Fitting an antibody to an arginine-rich face of a nucleotidyltransferase

An arginine poses two problems for a binder: its charged tip needs polar partners, while its long stem and flat faces can pack against nonpolar groups. This site, on a nucleotidyltransferase from Gemmatimonadota, spread several arginines over strands and loops, among valines, a histidine and acidic residues. The binder was an antibody Fv with a heavy chain (HC) and a light chain (LC), each numbered sequentially. Residues marked HC or LC belong to the antibody, and all others to the target.

Target sequence: MRPPPRGHRPRLKPLGQPRAVVVRTDEHGEPVHVRIPGKPARRVAVVRERWRIDDEWWRQAISREYRSVVLDDGTVITLYHDLADGGWYVQRG

Starting design: VH: EVQLVESGGGLVQPGGSLRLSCEASEITISKRGMNWVRQAPGKGLEWVSIILANGQTFYADSVKGRFTISRDNSKNTMYLQMNSLRAEDTAVYYCARESPDLYFDFWGQGTLVTVSS VL: QSVLTQPPSVSAAPGQKVTISCSGSSSNIGDNDVSWYQQLPGTAPKLLIYDNNKRPSGIPDRFSGSKSGTSATLGITGLQTGDEADYYCGTAHEFEPGIVFGGGTKLTVL

Backbone model:
Amino acid sequence: MRPPPRGHRPRLKPLGQPRAVVVRTDEHGEPVHVRIPGKPARRVAVVRERWRIDDEWWRQAISREYRSVVLDDGTVITLYHDLADGGWYVQRG
Amino acid sequence: EVQLVESGGGLVQPGGSLRLSCEASEITISKRGMNWVRQAPGKGLEWVSIILANGQTFYADSVKGRFTISRDNSKNTMYLQMNSLRAEDTAVYYCARESPDLYFDFWGQGTLVTVSS
Amino acid sequence: QSVLTQPPSVSAAPGQKVTISCSGSSSNIGDNDVSWYQQLPGTAPKLLIYDNNKRPSGIPDRFSGSKSGTSATLGITGLQTGDEADYYCGTAHEFEPGIVFGGGTKLTVL
């Protein structure tokens, strides 16, 4: 029996911490346009890969749908849709 | 037939409040960006606010802190709560559905808001 | 002042052709697609052109759009008196989530 994790633990050095982004989706929920804060809106040219992570951290579900996408300026980013809060995030390196 | 119907406009004094509604039929507002766009008498179109499919909201600088966009998905209805109204807020207010390709594909008929002493 | 510049008015006779320009910058029209809206007198705007040059169902092919560099153009051929309206271009805002509009062009059919 594993002990439950203690409360929330803030990150001290959040390297690779996700950034919230603005995503417009089609009627099937697939990303069409992405705006990273402070940057112009870019159209999604290609969705390269999709994967999903479902996990449980001390009875709190983690459910994320990831997509590796190529934007219309050639930039490749990893997006995920957090199914718990409905937000879209870009994952850093 | 797709319809967006605005209501709640009227005459209000400066500093007052109004709540606008936009009821949709034959489309589901929670699947697209839903917007308010206004037009002062004799003037052009001005974007006001958006609520995205995921519930994020954004506002034009001219209305930040005074206006709040929201929706009730069970009623297929979007709202605009307008507080601290000013004379320059006088306009016809349209609701508009956004394509994910960043254009407005459906518009309502508009509701007039007049802010005057 | 609008970041997208349109002529305030244009006019032409029935049957003629008119063009309406929309000038912006590399960060708005240059990087983004342009849409056009028709607003008949006393009515709500309606989508006329999307993705620079595409027509939604029900819009006749005498309406056309194009984009070159930082400018877009709406073309209307075979003008009819029912085309008398205000016309607006729109595109994604350079740095914020909203759509920006041109100042509008009043078309008069004489």

All structures and outcomes were predicted computationally, not measured by experiment. Each trial made one or more swaps in the template, the best design up to that point.

In the starting model, HC CDR3 lay across Arg24, Thr25, Val32 and His33. HC Glu98 formed a salt bridge with Arg24, acidic residues from both chains met Arg42 and Arg43, and LC CDR3 hydrogen-bonded to Arg24 and Arg35 through backbone groups.

Trial 1 made the swap HC L102Y, at a CDR3 leucine that packed against Arg24 and His33. The variant ranked far worse. No reliable binding pose emerged, suggesting that the loop, in these surroundings, did not readily accommodate a larger, rigid ring.

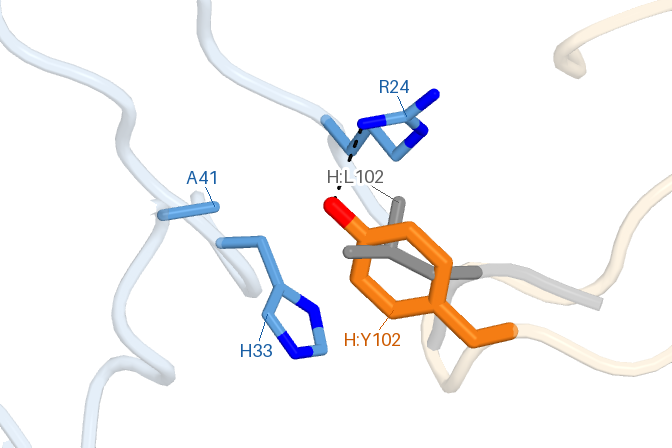
HC L102Y with Arg24, His33 and Ala41, showing the old side chain in gray, the new in orange and target residues in blue. Here and below, any dashes link polar atoms that lie close in one sampled model; a bond that most other predictions lack is treated as absent in the text.

Trial 2 replaced the same leucine with phenylalanine, HC L102F. The calculation strongly disfavored it, again leaving the pose uncertain. Since phenylalanine lacks tyrosine's hydroxyl, the ring itself was the likelier difficulty in this template.

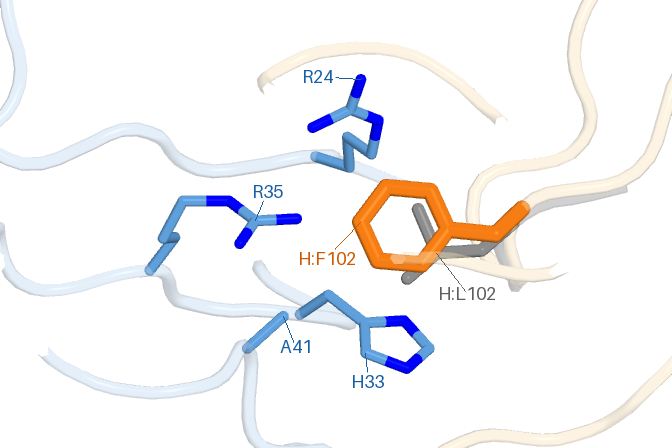
HC L102F with Arg24, His33, Arg35 and Ala41.

Trial 3 tested HC K31R in CDR1, where the lysine only grazed Glu27. The result was a predicted gain, and the variant became the template. The arginine packed against Glu27, probably because its broader tip offered more surface while keeping a positive charge near the acid.

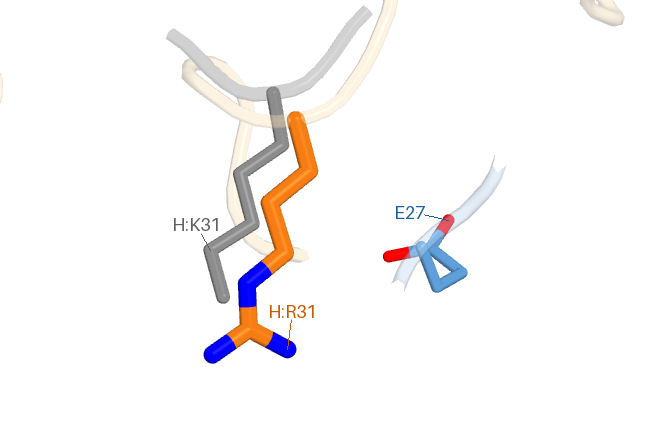
HC K31R with Glu27.

Trial 4 combined HC L102Y with LC A92G and LC E94S. The leucine lay against Arg24 and His33, the alanine brushed Arg35, and the glutamate shared a backbone hydrogen bond with Arg35. The predicted loss was large. No dependable pose was found, and although the tyrosine alone had done likewise, the LC swaps could not be judged separately.

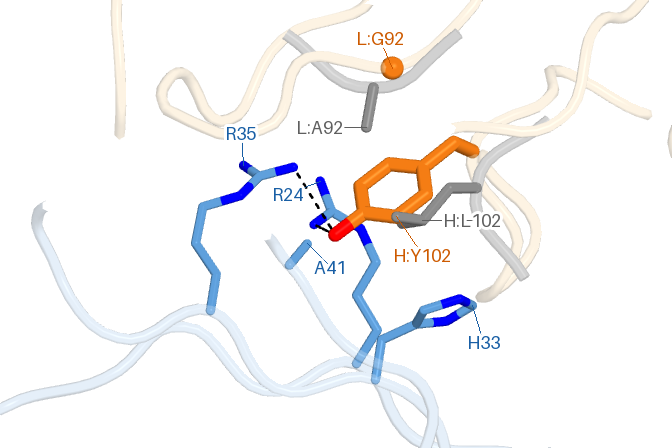
HC L102Y and LC A92G with Arg24, His33, Arg35 and Ala41.

Trial 5 introduced LC P97D, at a CDR3 proline with a backbone hydrogen bond to Arg24. The ranking hardly moved, so the template stayed. The aspartate kept that bond and added a salt bridge to Arg35. HC Asp101 gained packing on His33 and LC Glu94 on Pro40, but LC Asp31 lost its bridge to Arg42, so the changes may have canceled.

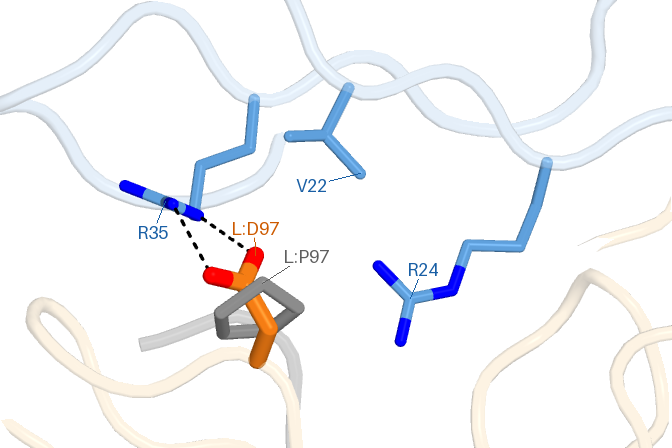
LC P97D with Val22, Arg24 and Arg35.

Trial 6 joined HC P100R, LC N32Y and LC D51E. The proline packed on Arg24, Thr25 and Val32, with a backbone hydrogen bond to His33; the asparagine skimmed Ala41, and the aspartate paired with Arg43. This variant ranked far worse and could not be docked convincingly. A long cation beside Arg24 was one plausible cause, though no swap was isolated.

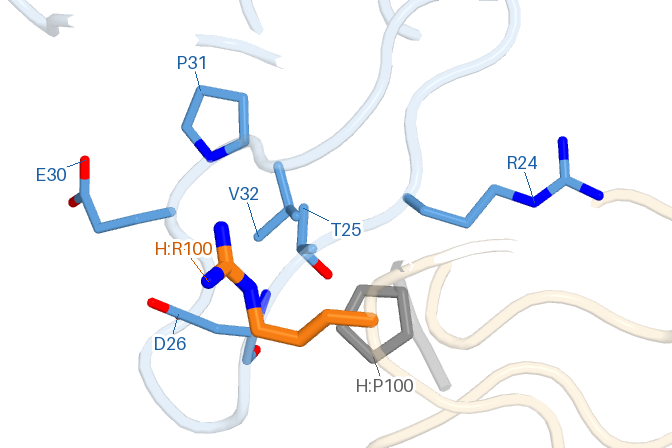
HC P100R, overlaid on the template's pose, with Arg24, Thr25, Asp26, Glu30, Pro31 and Val32.

Trial 7 changed that proline to serine, HC P100S, alongside HC A53N and HC N54I. The alanine lightly touched Thr25, and the asparagine hydrogen-bonded to the backbone of Gly86. The set was heavily disfavored, and its placement was unresolved. Both trials that removed the proline had lost the pose, hinting that its ring shaped the loop and fitted the target, although other swaps accompanied it each time.

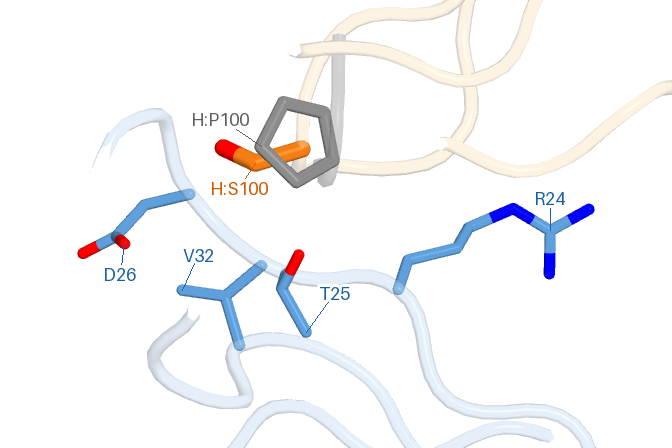
HC P100S with Arg24, Thr25, Asp26 and Val32.

Trial 8 brought together HC R32M, LC E94S and LC P97D. The arginine formed a salt bridge with Glu27, while the glutamate and proline made backbone hydrogen bonds with Arg35 and Arg24, respectively. The calculation favored the combination, and all three swaps were carried forward.

HC Met32 packed on Asp26 and Glu27, and HC Arg97 took over the bridge to Glu27. LC Ser94 rested against Pro40. LC Asp97 kept the backbone bond, packed on Val22 and bridged both Arg24 and Arg35. Elsewhere, HC Asn54 gained packing on Trp88 and HC Pro100 on Asp26, while HC Asp101 stopped packing on Arg43 and LC Asp31 lost its bridge to Arg42. Because LC P97D alone had been neutral, the gain apparently needed at least one of its companions.

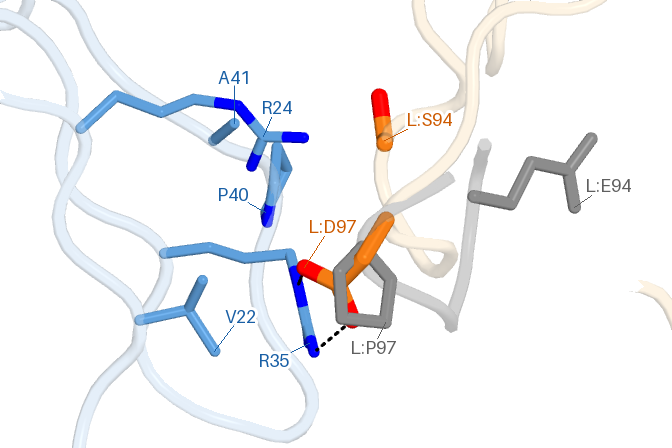
LC P97D and LC E94S with Val22, Arg24, Arg35, Pro40 and Ala41.

Trial 9 applied HC R31K, HC N54S and LC F95S. The arginine packed on Glu27, the asparagine held Gly86 and touched Trp88, and the phenylalanine covered Gly38 and Lys39. The variant ranked about level with the template and was not kept. All three replacements made only glancing contacts, and the structure did not explain why this cost so little.

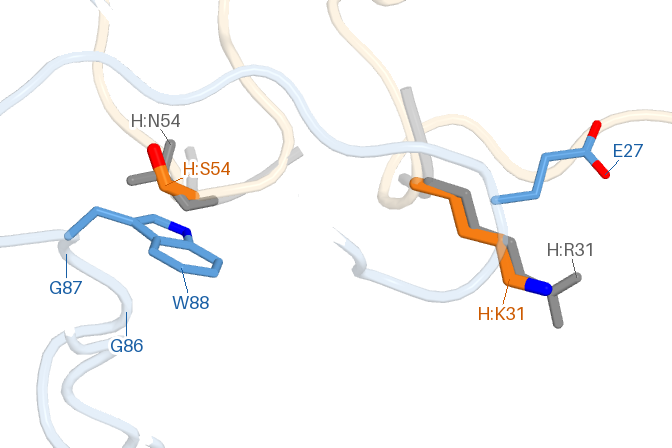
HC N54S and HC R31K with Glu27, Gly86, Gly87 and Trp88.

Trial 10 grouped HC R31K, HC L102Y and LC A92G. The arginine lay on Glu27 and the leucine on Arg24 and His33, while the alanine had no lasting target contact. The outcome was a predicted loss. This time the tyrosine packed on Arg24 and His33, and LC Ser94 gained a backbone hydrogen bond with Ala41. However, the lysine made only light contacts, the glycine made no stable ones, LC Asp51 lost its bridge to Arg43, and LC Asp97 left Val22. The ring could evidently fit here, so the loss may have come from those weakened contacts.

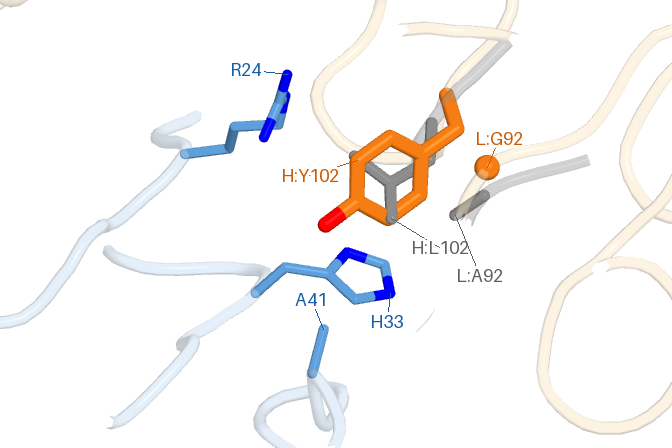
HC L102Y and LC A92G with Arg24, His33 and Ala41.

Trial 11 made the swaps HC I50Y, HC L52I and HC R97L. The isoleucine grazed Arg24, the leucine packed against it, and the arginine paired with Glu27. The design ranked much worse, with no trustworthy pose. Crowding around Arg24, removal of the salt bridge, or both could have been responsible.

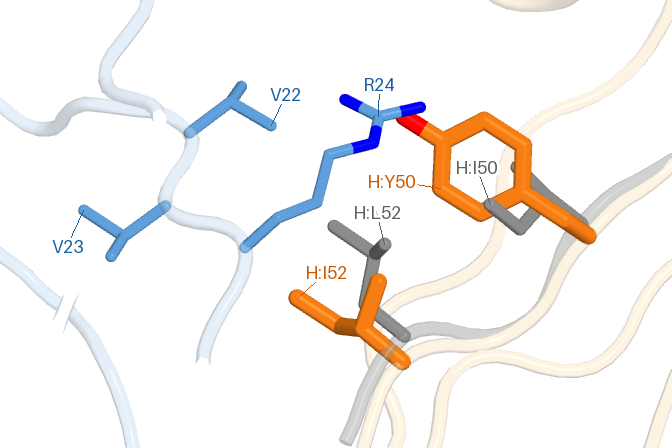
HC L52I and HC I50Y, overlaid on the template's pose, with Val22, Val23 and Arg24.

Trial 12 combined HC A53D, LC D33E and LC E96D. The alanine brushed Thr25, the aspartate bridged Arg43, and the glutamate was in marginal contact with Arg35. There was essentially no predicted change, and the template stood. HC Asp53 hydrogen-bonded to Thr25, but LC Glu33 only grazed Arg43, LC Asp96 remained marginal, and HC Asn54 came off Trp88. The new bond was perhaps offset by these losses; keeping a charge had not guaranteed keeping its salt bridge.

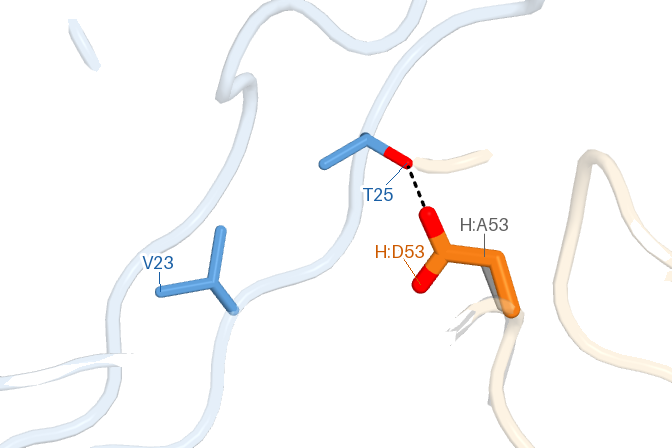
HC A53D with Val23 and Thr25.

Trial 13 tested HC N54S, HC L102Y and LC N32L. The HC asparagine bonded to Gly86 and packed on it and Trp88, the leucine lay on Arg24 and His33, and the LC asparagine had no persistent contact. The variant ranked better and became the template.

HC Tyr102 packed on Arg24 and His33, LC Leu32 lightly touched His33, and HC Ser54 skimmed the stretch from Asp85 to Trp88. New hydrogen bonds joined the HC Arg31 backbone to Thr25, HC Asp101 to His33, and the backbones of LC Ser94 and Ala41. These may have outweighed the salt bridges lost from LC Asp33 and LC Asp51 to Arg43, and from LC Asp97 to Arg24. No single swap could be credited, but the effect of the tyrosine seemed to depend on its surroundings.

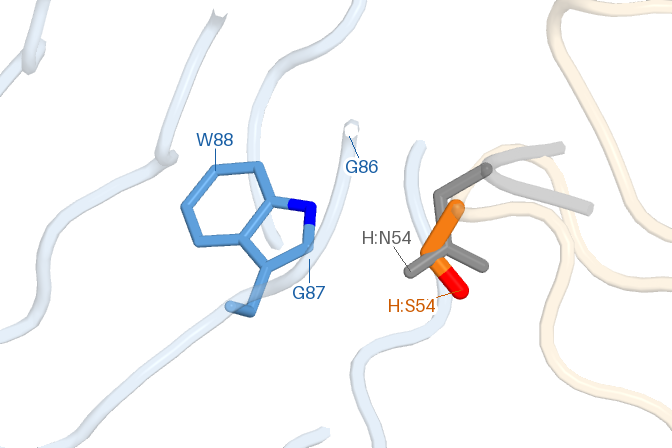
HC N54S with Gly86, Gly87 and Trp88.

Trial 14 made the single swap HC R97T, at the arginine paired with Glu27. A large predicted loss followed, and the pose became uncertain. Threonine is short and uncharged, so it probably left Glu27 without a partner, though the arginine may also have supported the CDR3 loop.

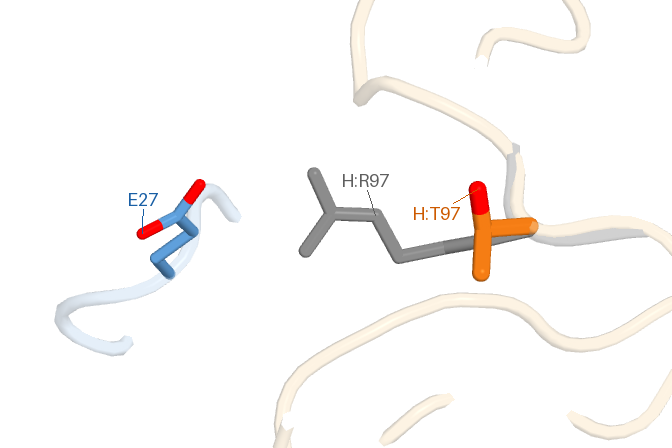
HC R97T, overlaid on the template's pose, with Glu27.

Trial 15 combined HC L52A, LC S94G and LC D97Y. The leucine packed on Arg24, the serine engaged Pro40 and Ala41, and the aspartate contacted Val22, bonded to Arg24 and bridged Arg35. The calculation strongly disfavored the variant and gave no credible pose. Lost packing, a looser loop and a bulky ring in place of a charge were all possible causes.

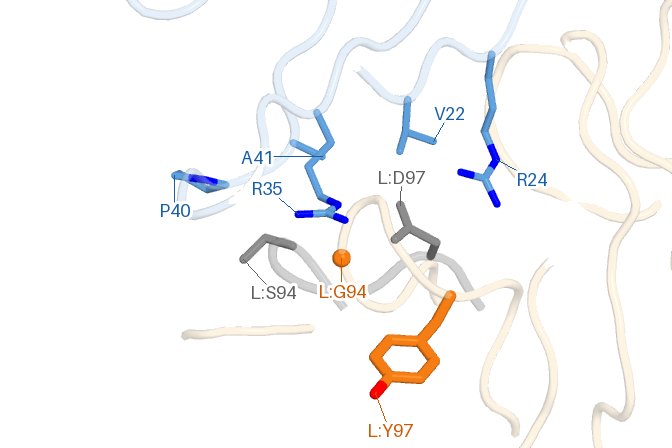
LC D97Y and LC S94G, overlaid on the template's pose, with Val22, Arg24, Arg35, Pro40 and Ala41.

The best design overall came from trial 13. It carried HC K31R, R32M, N54S and L102Y, with LC N32L, E94S and P97D. It ranked far better than the starting design, and its interface was predicted with confidence.

Final design: VH: EVQLVESGGGLVQPGGSLRLSCEASEITISRMGMNWVRQAPGKGLEWVSIILASGQTFYADSVKGRFTISRDNSKNTMYLQMNSLRAEDTAVYYCARESPDYYFDFWGQGTLVTVSS VL: QSVLTQPPSVSAAPGQKVTISCSGSSSNIGDLDVSWYQQLPGTAPKLLIYDNNKRPSGIPDRFSGSKSGTSATLGITGLQTGDEADYYCGTAHSFEDGIVFGGGTKLTVL

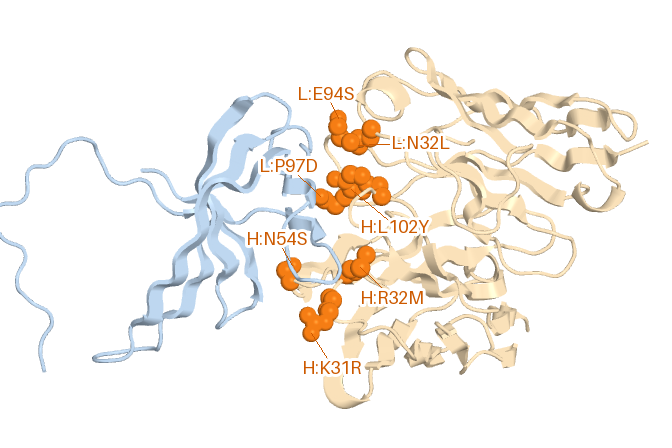
The whole final complex, with the target in pale blue, the binder in pale orange and side chains that differ from the start as orange spheres.

Taken together, the predictions favored surrounding Arg24 with both charge and packing: an acid at HC 98, leucine at HC 52, proline at HC 100, and leucine or, in a suitable context, tyrosine at HC 102. Near Asp26 and Glu27, they favored arginines at HC 31 and HC 97, the two positions tested singly there, with methionine packing at HC 32. In the best model, aspartates at HC 101 and LC 97 met Arg43 and Arg35, HC Gln56 and HC Phe58 covered Val22, and LC Ser94 and LC Phe95 lay along the loop around Pro40, although the latter appeared replaceable.

The predictions argued against removing HC Arg97 once it paired with Glu27, against adding a ring at HC 102 in the starting context and, less certainly, against disturbing HC Pro100 or HC Leu52. They gave little reason to pursue every possible salt bridge, since the ranking rose even as some bridges to Arg42 and Arg43 gave way and packing and hydrogen bonds grew elsewhere.